Interviewer: What is the target, and where does the binder sit?

Designer: It is a DUF7709 domain-containing protein from Vibrio. The site is a largely hydrophobic surface of helices, strands and loops, with some polar and charged side chains.

Interviewer: The target sequence is: MDKNTSLAQQLSAVNHKIVVEGQVLPIVTLKDGTKIPTGTVGAMLHNIIRYNEGERGEVVQDLKLAIPALASFGLFELFTPEEWILGDNPGRCFVGHLAQVYIEQGTVEGFKGK

The starting minibinder, 78 residues long, is: SEKEERRRRVFMNFFAEAMILLVELREEAEESGGSPRETRRRIREKFLEELAEMLEEIEDDEDFEEIERLLRDFFGIP

What are we judging by?

Designer: Structures and binding changes alike come from computation, not measurement. Each round compares a mutant with the incumbent, the best design so far.

Interviewer: Take R8I, in the binder's first helix. Arg8 lies against target Ile18 and Val20 and hydrogen-bonds to the Ile18 backbone. What happens?

Designer: A predicted gain, so it becomes the incumbent. Ile8 gives up the hydrogen bond but touches target Ile18, Val19 and Val20, and binder Met12 also reaches Val19. A branched hydrocarbon probably suits this nonpolar stretch.

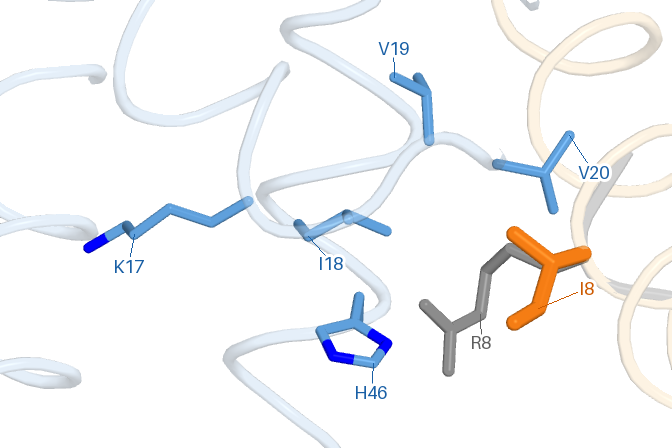
R8I beside target Ile18, Val19 and Val20, with the old side chain gray, the new one orange and target residues blue. Throughout, dashed lines are the polar contacts of just the one model drawn; a bond that most other predictions lack is treated as absent in the text.

Interviewer: And D73E, in helix three? The Asp73 backbone hydrogen-bonds to target Arg92.

Designer: This also brings a predicted gain, and joins R8I in the incumbent. Glu73 keeps that bond and adds one to target Asn89, presumably thanks to its longer reach.

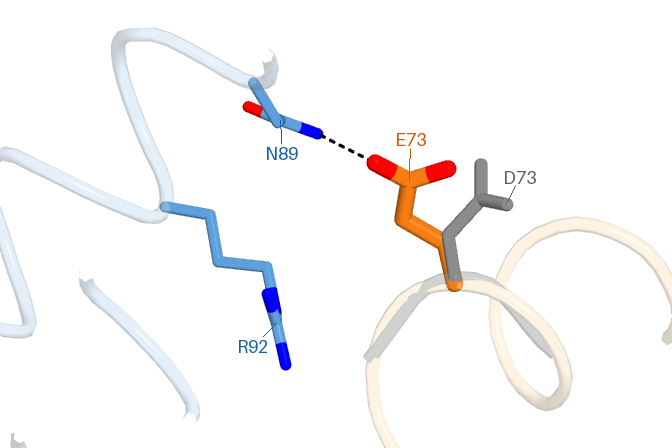
D73E with target Asn89 and Arg92.

Interviewer: In helix one, Arg26 touches target Phe73 and Gly74, hydrogen-bonds to the Phe73 backbone and forms a salt bridge with Glu77. What does R26K do?

Designer: The prediction is level, so the incumbent stays. Lys26 retains only Gly74, while binder Glu73 picks up a salt bridge with target Arg92, which may compensate.

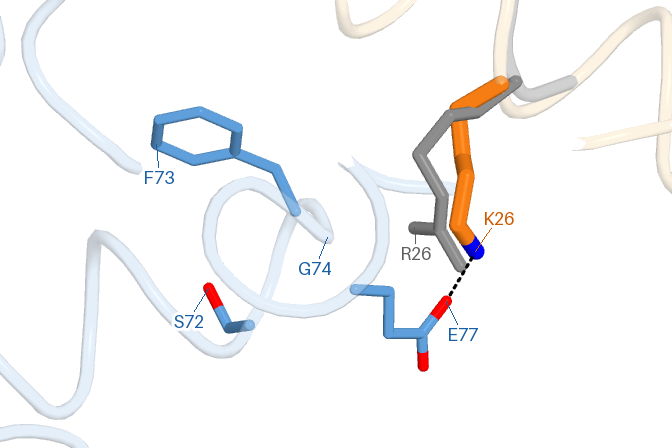
R26K with target Phe73, Gly74 and Glu77.

Interviewer: What about R9Y? Arg9, in the same helix, rests against target Val20 and Gln23, its backbone hydrogen-bonding to Gln23.

Designer: No appreciable predicted change, and arginine stays. Tyrosine makes the same contacts, suggesting they need no positive charge. Binder Asn13 loses its hydrogen bond to Gln23, and binder Glu30 its salt bridge with target Lys31.

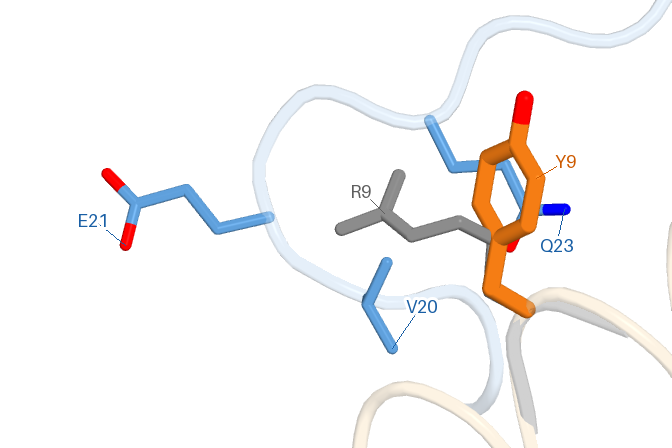
R9Y with target Val20 and Gln23.

Interviewer: In helix three, Phe74 meets target Leu45, Ile48, Trp84 and Arg92. How does F74L fare?

Designer: It gives a predicted loss and is dropped. Leu74 touches target Met44, Leu45 and Trp84 and bonds to Arg92 through its backbone, but misses Ile48. The ring probably fills this space better.

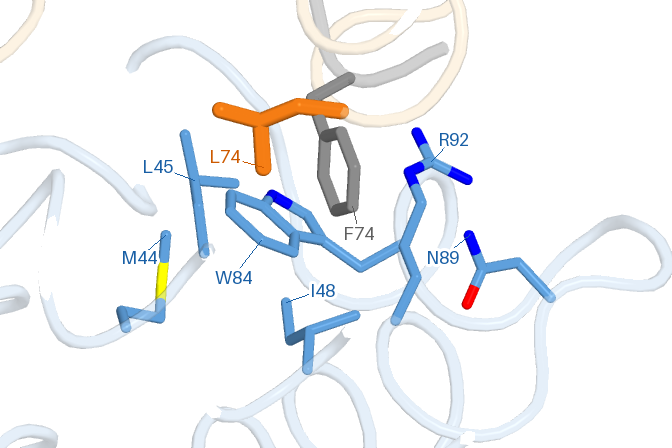
F74L among target Met44, Leu45, Ile48, Trp84 and Arg92.

Interviewer: F11L makes that swap in helix one, where Phe11 covers target Gly42, Leu45 and His46.

Designer: Here the predicted loss is large. Leu11 has no stable target contact, and binder Ile8 and Phe15 lose target Val19 and Gly42 respectively. Glycine has no side chain, so it likely leaves a hollow suited to a broad ring.

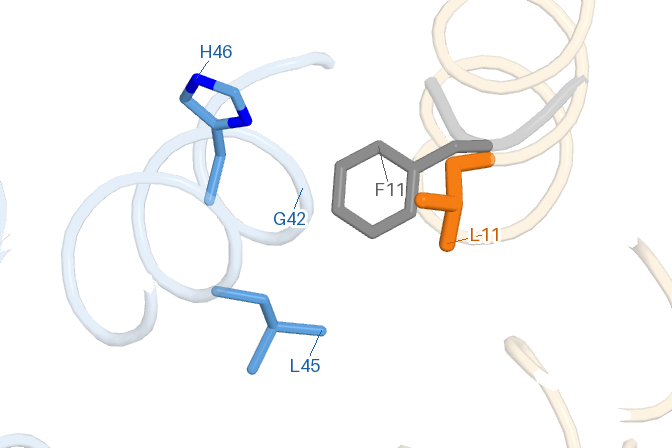
F11L with target Gly42, Leu45 and His46.

Interviewer: And F75L, in helix three? Phe75 leans on target Phe79.

Designer: A loss is predicted. Leu75 touches target Trp84 instead, and binder Phe15 slips off target Gly42. The pairing of aromatic rings may be what leucine cannot replace.

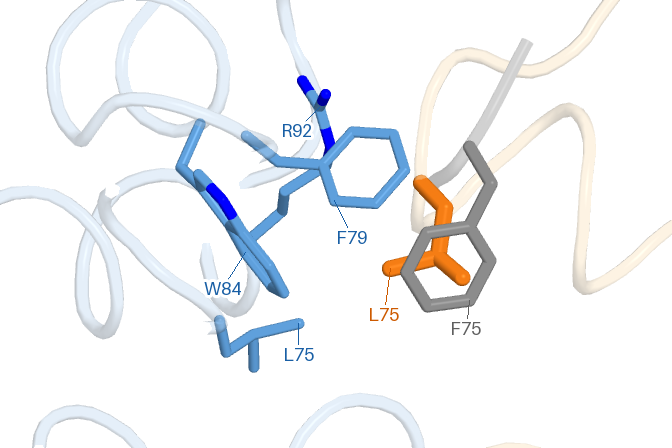
F75L with target Phe79 and Trp84.

Interviewer: Leu22, in helix one, sits among target Phe73, Leu75 and Leu78. What follows from L22E?

Designer: A large predicted loss. Glu22 makes no lasting contact, and binder Phe11, Met19 and Arg26 shed contacts too, though binder Leu70 reaches target Ile49. Burying a charge in this oily cluster is probably too costly.

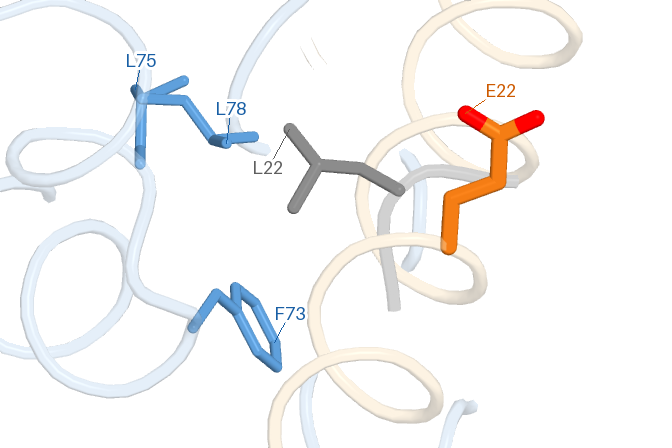
L22E among target Phe73, Leu75 and Leu78.

Interviewer: N13Q lengthens the helix-one amide that hydrogen-bonds to target Gln23. Does it matter?

Designer: The prediction hardly moves, and Asn13 stays. Gln13 only grazes target Gln23 and Leu25, so that bond seems to contribute little.

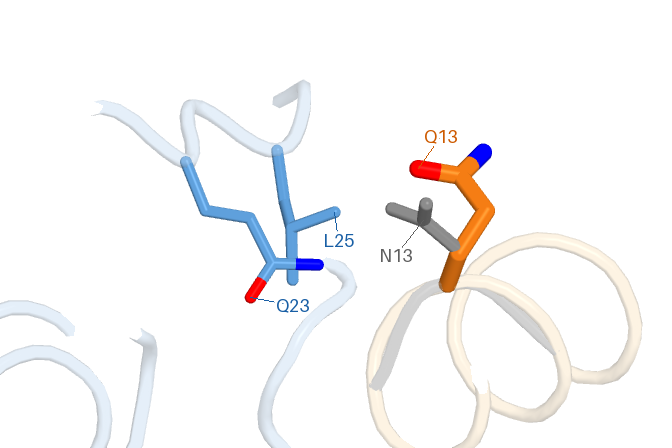
N13Q with target Gln23 and Leu25.

Interviewer: In helix two, Ile43 contacts target Leu78. What of I43V?

Designer: It ties with the incumbent, which remains. Valine still reaches Leu78, so the extra carbon appears dispensable.

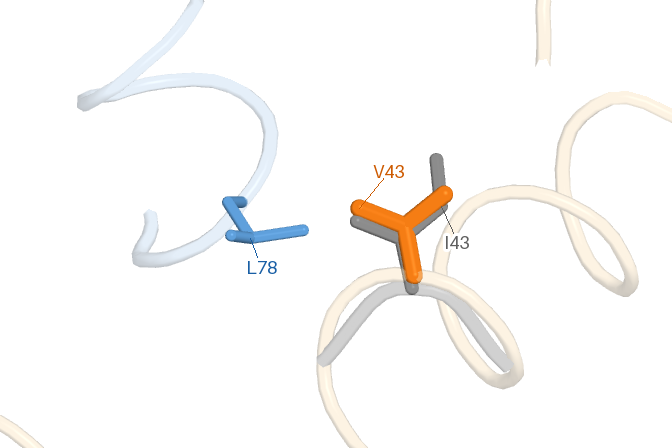
I43V beside target Leu78.

Interviewer: E27R reverses a charge in helix one, where Glu27 lies along target Lys31.

Designer: Neither gain nor loss is predicted, so it is not kept. Arg27 leaves Lys31 and merely brushes target Thr29. The position is probably peripheral.

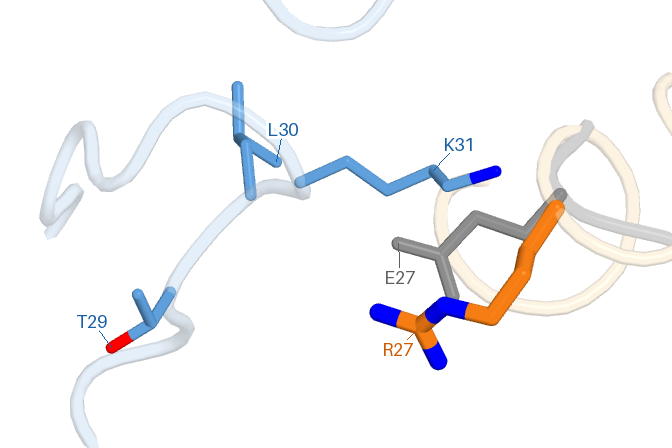
E27R with target Thr29 and Lys31.

Interviewer: Leu70, in helix three, just skims target Ile49. How does L70F do?

Designer: It comes out even, and leucine stays. Phe70 settles against target Leu45 and Ile49, but binder Phe11 loses target His46. Those changes may cancel.

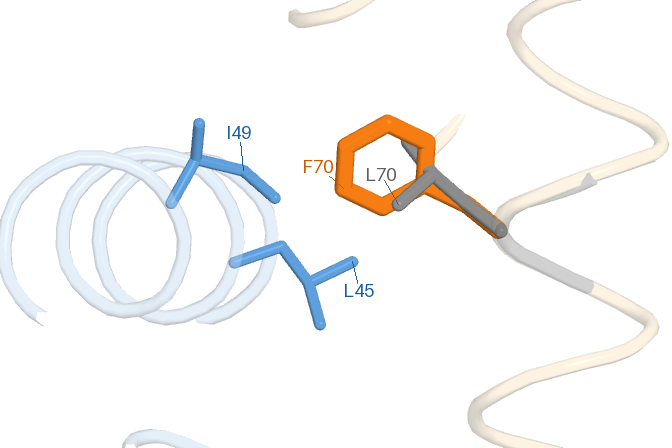
L70F with target Leu45 and Ile49.

Interviewer: F74T revisits the binder ring that meets target Leu45, Ile48, Trp84 and Arg92.

Designer: The result is a predicted loss. Thr74 keeps Leu45 and Trp84 and bonds to Arg92 through its backbone, while binder Glu73 loses target Asn89. Like leucine, threonine misses Ile48, again suggesting that size matters here.

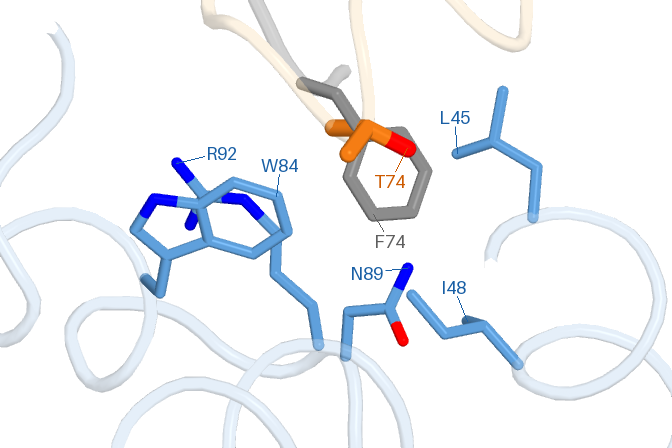
F74T among target Leu45, Ile48, Trp84, Asn89 and Arg92.

Interviewer: What about L22M, at the leucine facing target Phe73, Leu75 and Leu78?

Designer: Predicted binding is about the same, so Leu22 remains. Methionine preserves those contacts. Set beside the glutamate result, this suggests that hydrophobic character matters more here than exact shape.

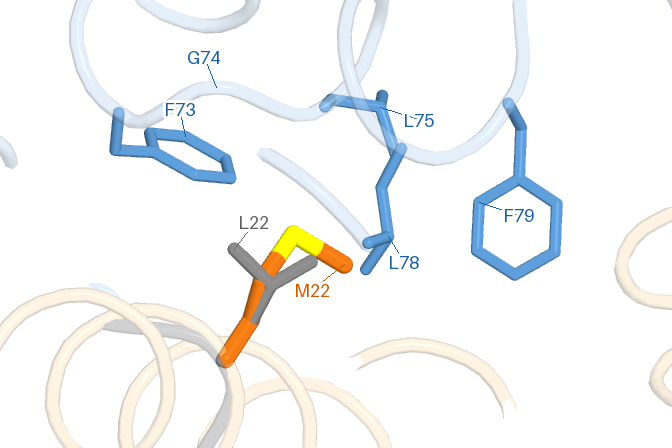
L22M among target Phe73, Leu75 and Leu78.

Interviewer: Binder Glu73 hydrogen-bonds to target Asn89 and, through its backbone, to Arg92. What does E73N bring?

Designer: A predicted loss. Asn73 makes neither bond and has only glancing contact with Arg92. Aspartate and asparagine are both shorter than glutamate and both fare worse, which points to reach.

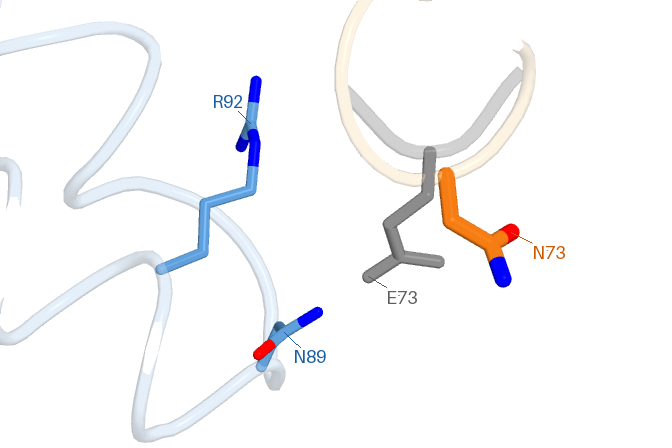
E73N with target Asn89 and Arg92.

Interviewer: In helix one, Met12 touches target Ile18, Val19, Leu25, Gly39 and Gly42. And the mutation M12V?

Designer: It causes a large predicted loss. Val12 touches target Ile18, Gln23 and Leu25 but misses Val19 and the glycines, and binder Ile8 loses Ile18 and Val19. A short, branched side chain apparently cannot span this pocket.

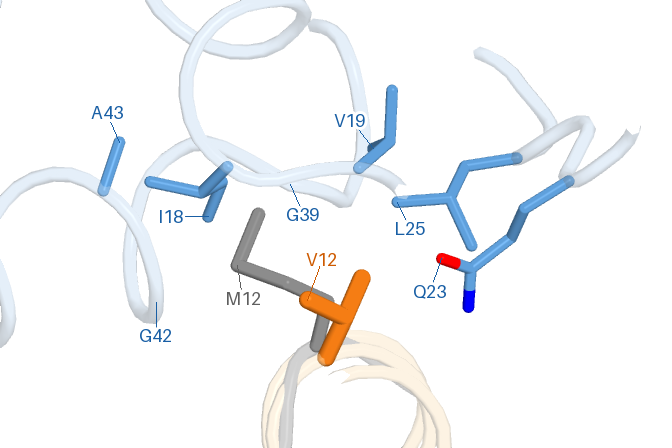
M12V among target Ile18, Val19, Leu25, Gly39 and Gly42.

Interviewer: E5D shortens Glu5, which lies against target Val20 near the start of helix one.

Designer: The prediction holds steady, as does the incumbent. Asp5 still touches Val20. Binder Glu30 loses its salt bridge with target Lys31, as it does with the neutral R9Y and I43V, so that bridge seems to matter little.

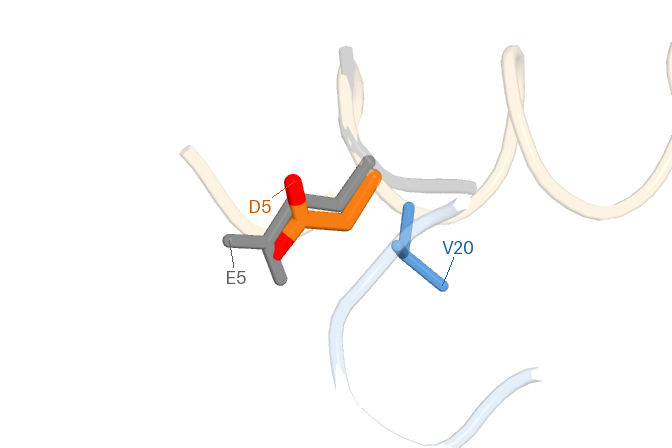
E5D beside target Val20.

Interviewer: And F11K, replacing the ring over target Gly42, Leu45 and His46?

Designer: That is a predicted loss, so Phe11 stays. Lys11 only brushes His46, and binder Ile8 loses target Val19. The missing ring is again the likely cause, though the contacts do not explain why lysine costs less than leucine.

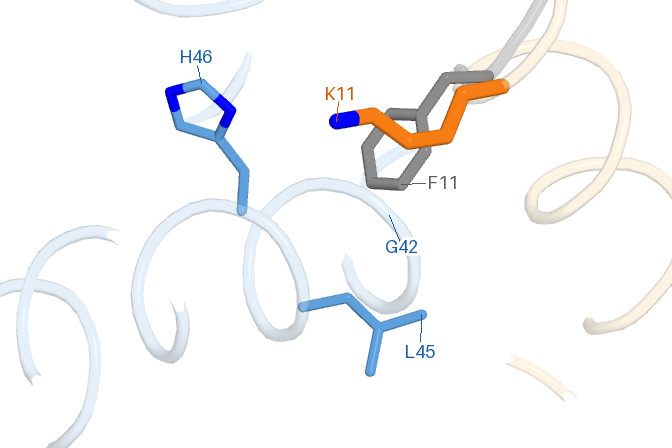
F11K with target Gly42, Leu45 and His46.

Interviewer: Which design is best overall?

Designer: The one carrying R8I and D73E, with a large predicted gain over the start and a confidently modelled interface. Its sequence is: SEKEERRIRVFMNFFAEAMILLVELREEAEESGGSPRETRRRIREKFLEELAEMLEEIEDDEDFEEIERLLREFFGIP

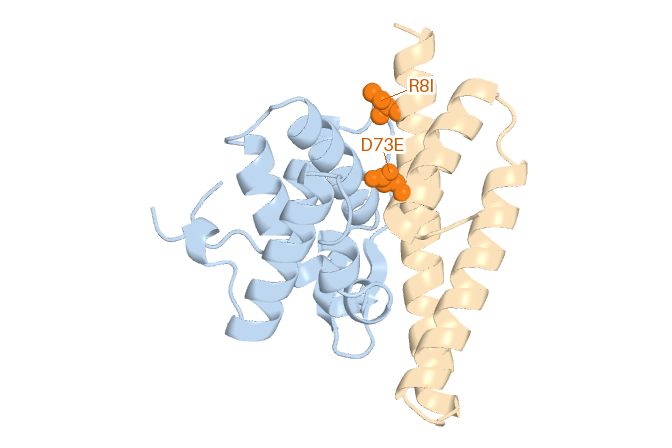
The final complex, with the target pale blue, the binder pale orange, and the R8I and D73E side chains as orange spheres.

Interviewer: So what does this target want from a binder?

Designer: The predictions favor a hydrophobic face on helix one: Ile8 against the target's Ile18 to Val20 stretch, the Phe11 ring over target Gly42, a long Met12 reaching target Gly39 and Gly42, and leucine or methionine at position 22. Binder Phe15 and Met19, and Arg40, Arg44 and Phe47 in helix two, also line the interface, but no mutation tests them.

In helix three, they favor aromatic rings at 74 and 75 and a glutamate at 73, long enough to reach target Asn89. Binder positions 5, 9, 13, 26, 27, 43 and 70 each tolerate the substitution tried, without benefit. The predictions argue against replacing the rings at 11, 74 and 75, shortening the side chains at 12 or 73, or putting a negative charge at 22.